# Mutating a nanobody against a bacterial antibiotic biosynthesis monooxygenase

Target monooxygenase: MIYGVVSVRVKAGKLREFLELFKSNAITVRQEKGCIQYIPVVDIDVSLPIQALDKNVVTILETWESLAALRDHFATPHMAAYFKKEKDLIEGVSLKMLQEA

Starting nanobody, numbered sequentially: QVQLVESGGGLVQAGGSLRLSCAASGRTYYILTMGWFRQAPGKEREFVAAIGLFGVGTYYADSVKGRFTISRDNAKNTVYLQMNSLKPEDTAVYYCAAQVSLLLTSDEEEYDYWGQGTQVTVSS

Structure prediction before any mutation:
Amino acid sequence: MIYGVVSVRVKAGKLREFLELFKSNAITVRQEKGCIQYIPVVDIDVSLPIQALDKNVVTILETWESLAALRDHFATPHMAAYFKKEKDLIEGVSLKMLQEA
Amino acid sequence: QVQLVESGGGLVQAGGSLRLSCAASGRTYYILTMGWFRQAPGKEREFVAAIGLFGVGTYYADSVKGRFTISRDNAKNTVYLQMNSLKPEDTAVYYCAAQVSLLLTSDEEEYDYWGQGTQVTVSS
């Protein structure tokens, strides 16, 4: 199992457009062999003192069966097209690829 | 948004070696594949080698296979081309190229970013 946590900093005023683009592509991504989870999430304020909140960050939660499945995902035409459209909507991306400890 | 800067070119005798470097800067998080192309005087630009992230491997033109090795330092966003057993036919301007897809291809139209080039001259 490969787990991904991707933090996407979205340009001011572009959040709805980004989520529409992401969700449209996510339909195709979820059909990929070895995709277990692929979902955009946003912060929810539960009033914990240690909680960090960032209204302009969308977090992507990903789960892949294997490293091979993840590599195949990055080689798909729909991801190449997605990245070219995404670049105009975001300010930055932070990526963590993780395995169970 | 992405800048590619080549270095390491120069003059070398046939049979010699050179190591080219290409440093990527700017918004490099989209860069999944990097490669090298070359253009000799009076010829079309041709593919040399490519390397992808995530261990997808390398791809070489037949004319350089076994003599050239492409490698990558992800921490530095830098790709290298180790060129051994150089021949006069390897004389060219070498261009670094990068793409936003993890596709190992010789099709230059798939590469989104290009460097200015570095001259390699192999004398007899």

All structures, gains and losses described here were computational estimates rather than measurements.

## Round 1: L102→I

The starting nanobody, the first reference, had no reliable pose, so the contacts of its CDR3 residue L102 were unknown. The L102→I variant was predicted to bind worse. It also lacked a trustworthy pose, leaving the loss unexplained.

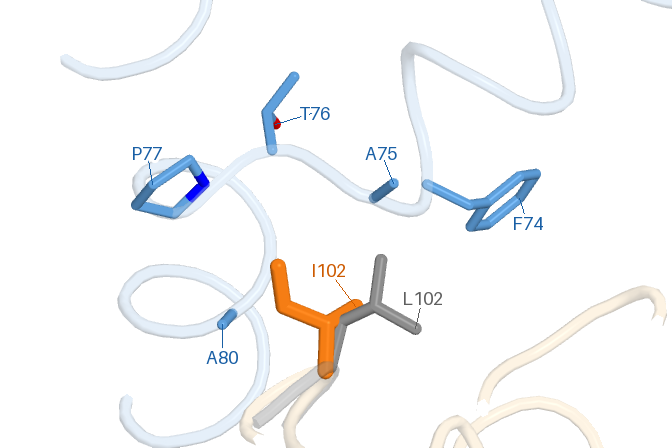
L102→I, old binder overlaid on the new pose, with the old side chain gray, the new orange, and target F74, A75 and P77 blue. Dashes in these pictures mark polar contacts in a single prediction; the text counts only contacts that most of the models share.

## Round 2: Y29→N

In CDR1, Y29, whose partners were unknown, became a small amide. The modelled interface weakened. No dependable contacts emerged to show why.

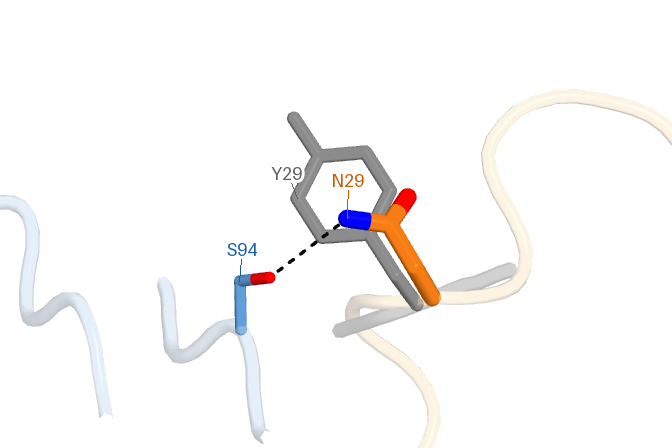
Y29→N near target S94, old binder overlaid on the new pose.

## Round 3: R27→Y/Y29→I/F54→Y

Two CDR1 residues and one in CDR2 changed, none with known contacts. The computed verdict was reduced binding. Placement stayed uncertain, and no single mutation could be blamed.

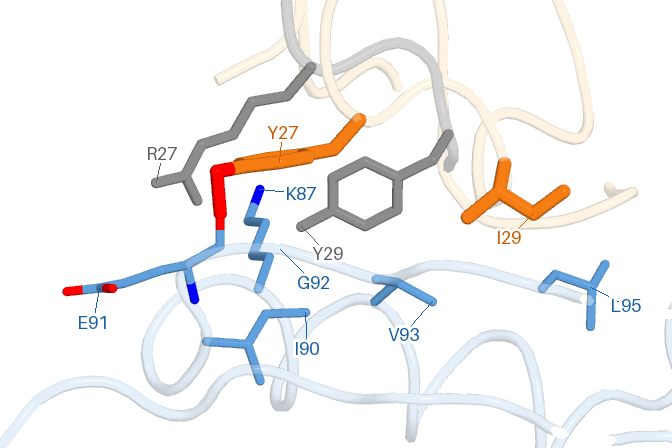
Y29→I and R27→Y with target K87, I90, E91 and V93.

## Round 4: Y29→M/Y30→E/S101→W

With contacts still unknown, CDR1 gave up two aromatic side chains and CDR3 gained one. The predicted grip loosened. The pose remained too doubtful to interpret.

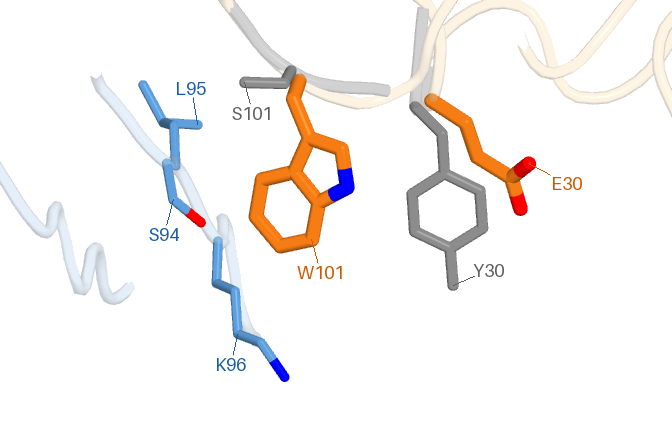
S101→W and Y30→E with target S94, L95 and K96, old binder overlaid on the new pose.

## Round 5: Y30→F

This mutation removed only the hydroxyl of binder Y30, which had no established partner. The variant was predicted to bind worse. The hydroxyl may have been useful, but no reliable pose showed how.

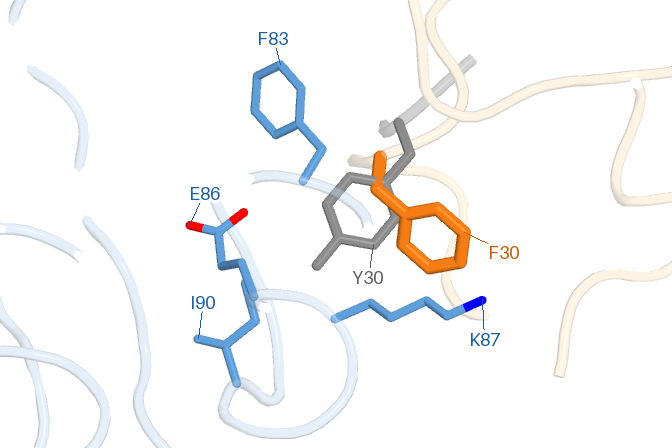
Y30→F with target F83, E86, K87 and I90.

## Round 6: L32→W/F54→D/V100→D

Three hydrophobic binder residues of unknown role changed, one growing and two becoming acidic. The modelled interface became weaker. Again, no credible pose offered a reason.

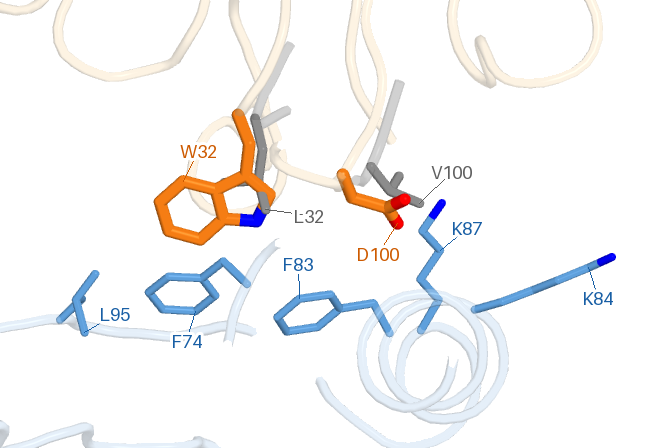
V100→D and L32→W with target F74, F83 and K84.

## Round 7: G55→I

A branched side chain replaced CDR2's flexible G55, whose place relative to the target was uncertain. The predicted verdict was poorer binding. The variant's contacts were equally unresolved.

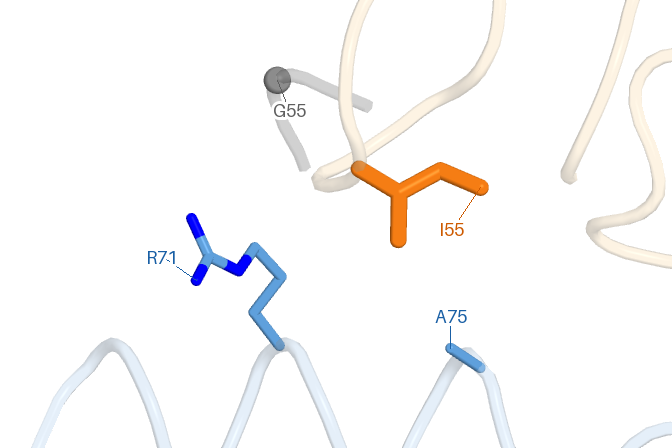
G55→I with target R71 and A75, old binder overlaid on the new pose.

## Round 8: T33→S/V100→F/L103→K

CDR1 lost a methyl group, while CDR3 gained an aromatic ring and a positive charge, all at positions without known contacts. The predicted grip tightened greatly, and this variant became the reference.

A well-defined pose appeared. Binder F100 lay against the target's helical residues F83 and K84, binder K103 met target A75, and binder S33 made no lasting contact. A phenyl ring plausibly suited both the neighbouring aromatic and the lysine's hydrocarbon stem, although no mutation was tested alone.

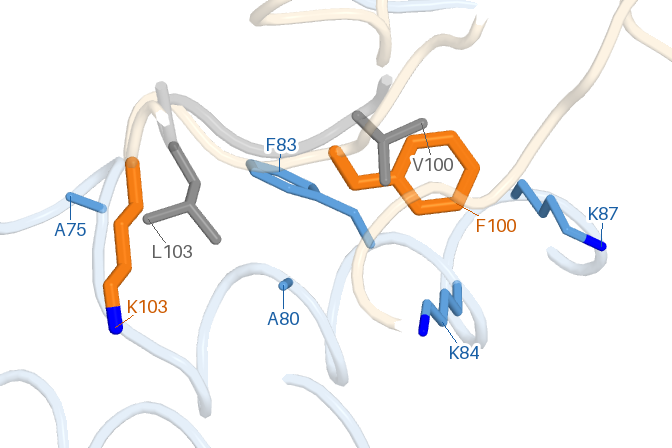
V100→F and L103→K with target A75, F83 and K84.

## Round 9: R27→L/V56→D/F100→V

Binder R27 hydrogen-bonded to the target backbone at K87 and I90, despite sitting near the target's positive K11. Binder V56 touched target R71, and binder F100 covered target F83 and K84. The variant was predicted to bind far worse.

The new L27 and D56 only grazed target E91 and R71, respectively, and binder F54 lost its backbone hydrogen bond to that arginine. Binder V100 reached target A80, F83 and K84. Lost hydrogen bonds and the missing ring could both have contributed.

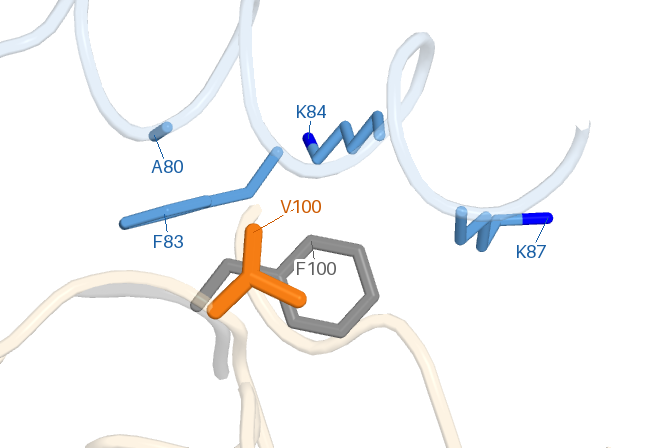
F100→V with target A80, F83, K84 and K87.

## Round 10: L102→E

Binder L102 nestled against target R71, F74 and A75, with a main-chain hydrogen bond to the F74 backbone. Under L102→E, the modelled interface weakened.

Glutamate kept that bond and the contacts with target F74 and A75, but lost R71 despite their opposite charges. This site apparently preferred a nonpolar side chain, perhaps because burying a carboxylate is costly.

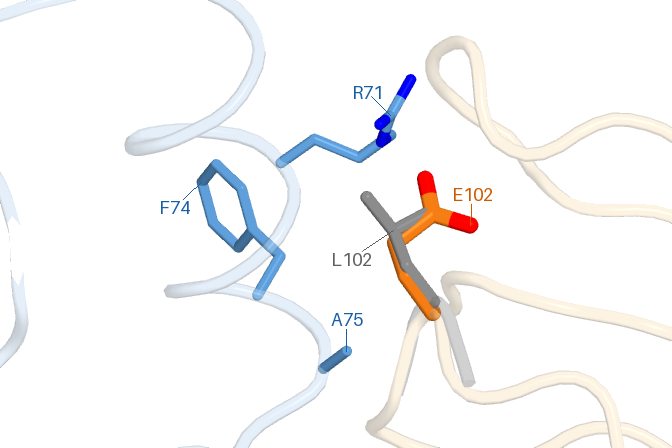
L102→E with target R71, F74 and A75.

## Round 11: R27→L/L102→Y/Y113→W

Binder R27 bonded to the target backbone, binder L102 occupied the patch around target F74, and binder Y113 brushed target K87. The computed verdict was sharply reduced binding. The pose became unreliable, so crowding by the larger rings and loss of the arginine's bonds remained conjectures.

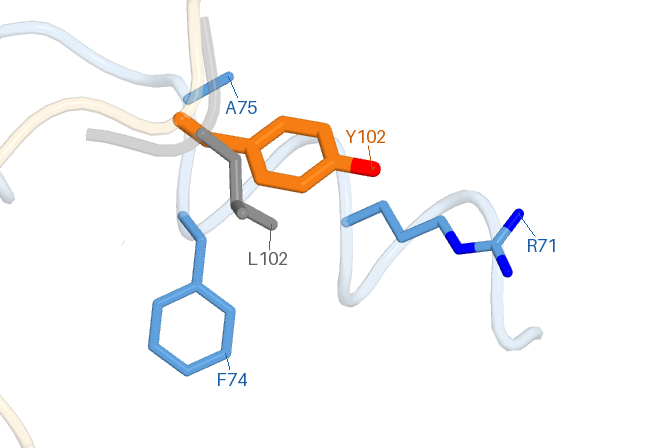
L102→Y with target R71, F74 and A75.

## Round 12: L32→I/F100→Y/D112→G

Binder L32 touched target F74 and F83, binder F100 touched target F83 and K84, and binder D112 formed a salt bridge with that lysine. The predicted grip loosened greatly. No dependable pose survived, and the removal of the salt bridge could not be separated from the two conservative changes.

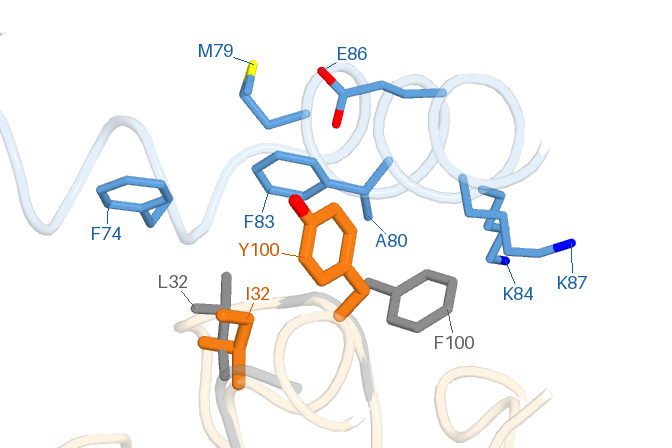
F100→Y and L32→I with target F74, F83 and K84, variant overlaid on the earlier pose.

## Round 13: F54→L/G55→D/D112→H

Binder F54 rested against target R71 and F74, its backbone hydrogen-bonded to the arginine. Binder G55 had no stable partner, and binder D112 paired with target K84. The variant was predicted to bind better and became the reference.

The new L54 preserved phenylalanine's contacts, so a ring seemed unnecessary there. Binder D55 skimmed target R71, possibly adding some charge attraction, while binder H112 leaned on target K84 without the salt bridge. Which mutation supplied the gain was unresolved.

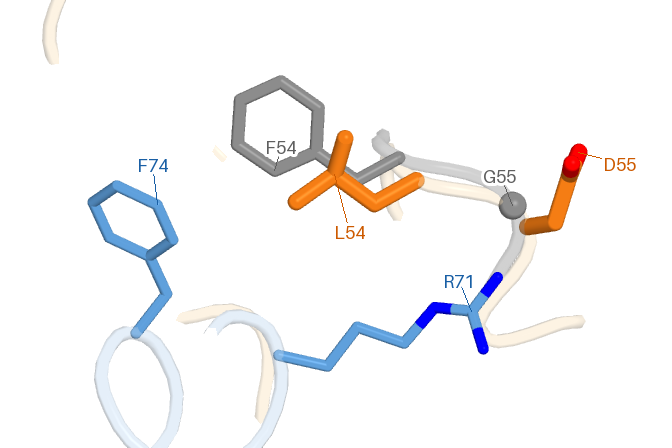
F54→L and G55→D with target R71 and F74.

## Round 14: V56→E

In CDR2, V56 sat against target R71. Under V56→E, the modelled interface became much weaker.

Glutamate found no steady partner, and binder L54 lost both its packing and its backbone hydrogen bond with target R71. Valine probably helped seat the loop against the arginine. As with aspartate in round 9, an acid at this position produced no salt bridge.

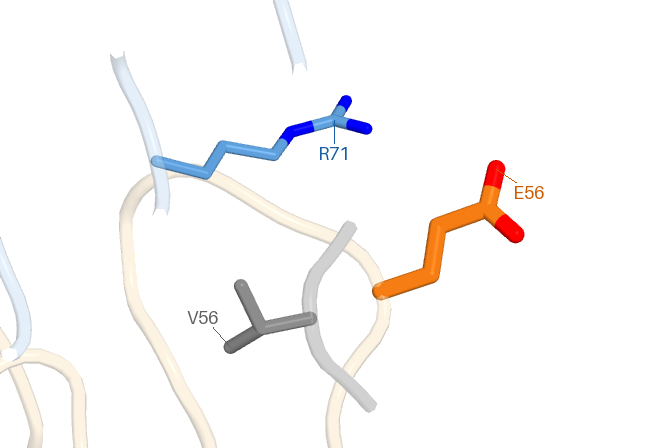
V56→E with target R71.

## Round 15: Y30→Q/L102→F/H112→K

Binder Y30 contacted target F83, E86, K87 and I90, hydrogen-bonding to the glutamate. Binder L102 lay by target F74, and binder H112 by target K84. The predicted verdict was much poorer binding.

The variant could not be placed reliably. Lost tyrosine packing, a bulkier residue at binder position 102 and repulsion between lysines were all possible causes.

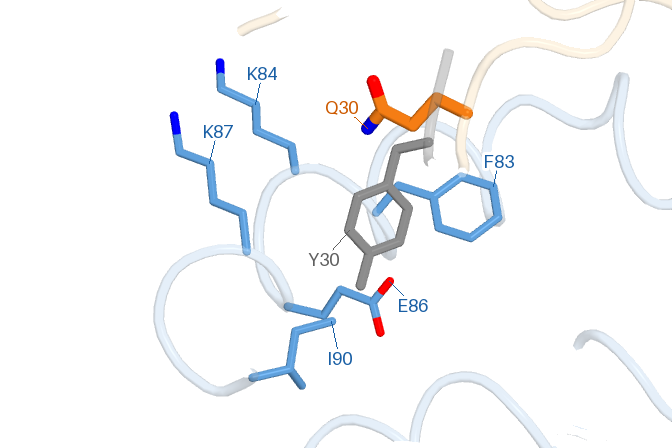
Y30→Q with target F83, E86, K87 and I90.

## Round 16: Y30→R

Here binder Y30 changed alone, from its place among target F83, E86, K87 and I90. The predicted grip tightened, and the variant became the reference.

Binder R30 kept contact with target F83, reached target V93 and formed a salt bridge with target E86. That charge pair, carried on a long side chain able to pack, probably outweighed the lost tyrosine contacts and a lost contact between binder F100 and target A80.

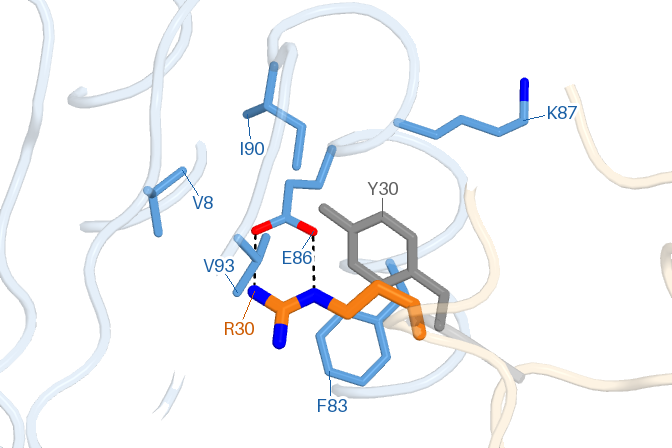
Y30→R with target F83, E86 and V93.

## Round 17: F100→W/L102→H/Y113→F

In CDR3, F100 met target F83 and K84, L102 met target R71, F74 and A75, and Y113 lightly touched target K87. The variant was predicted to bind far worse. Without a credible pose, excess bulk at binder position 100 and added polarity at 102 were only suspects.

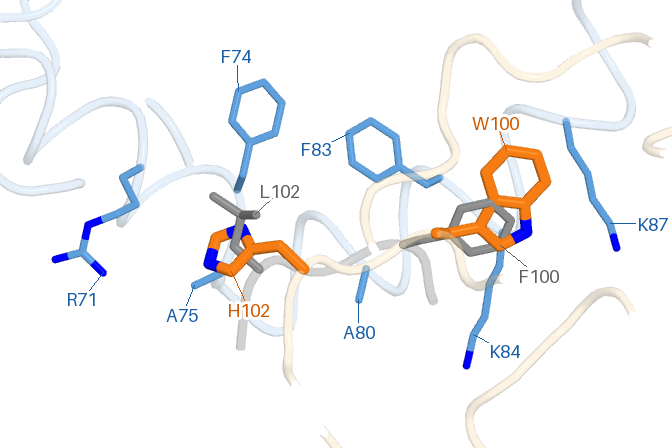
L102→H and F100→W with target F74, A75, F83 and K84.

## Round 18: R30→T

Binder R30 spanned target F83 and V93 while pairing with target E86. Under R30→T, the modelled interface weakened greatly.

Threonine retained only target F83, and binder Y29 lost contact with target G92. The short, neutral side chain apparently lacked both the reach and the charge that had made arginine useful.

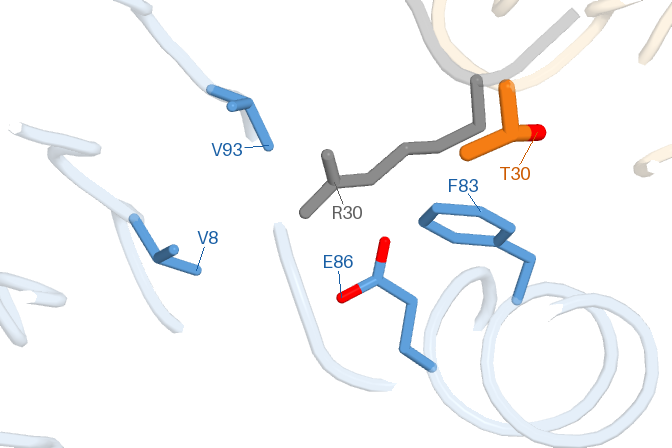
R30→T with target F83, E86 and V93.

## The final design

The best design came from round 16 and was predicted to bind far better than the start, in a well-defined pose. It carried Y30→R/T33→S/F54→L/G55→D/V100→F/L103→K/D112→H.

Final nanobody: QVQLVESGGGLVQAGGSLRLSCAASGRTYRILSMGWFRQAPGKEREFVAAIGLLDVGTYYADSVKGRFTISRDNAKNTVYLQMNSLKPEDTAVYYCAAQFSLKLTSDEEEYHYWGQGTQVTVSS

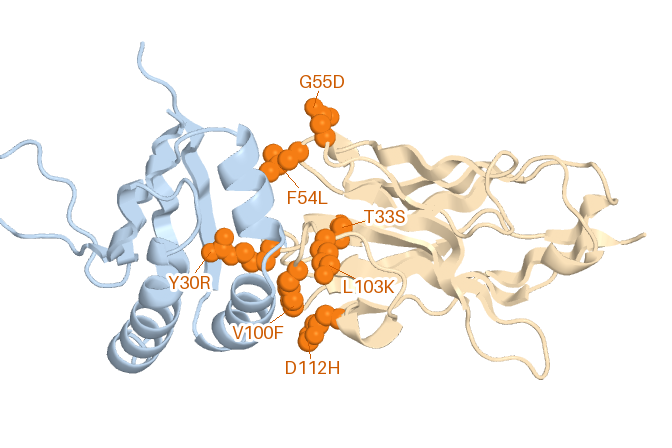
The final complex, with the target pale blue, the binder pale orange and the mutated side chains as orange spheres.

## What the predictions favored

The predictions favored nonpolar coverage of the target's helical surface. Around target R71, F74 and A75, this meant aliphatic side chains at binder L32, L54, V56 and L102, with backbone hydrogen bonds from L54 and L102. Binder F100 supplied a phenyl ring against target F83 and K84, while binder K103 and H112 ended up against target A75 and K87, respectively.

In CDR1, position 30 did best with a long, positive side chain that could pack and also pair with target E86. Beside it, binder Y29 covered target I90, G92 and V93, and binder R27 hydrogen-bonded to the backbone of target I90.

Single mutations argued most clearly against acids at binder positions 56 and 102, even beside target R71, and against a short residue at binder position 30. Rings at binder position 102 and replacements for binder F100 also accompanied large predicted losses, but only alongside other mutations, which made those warnings less certain.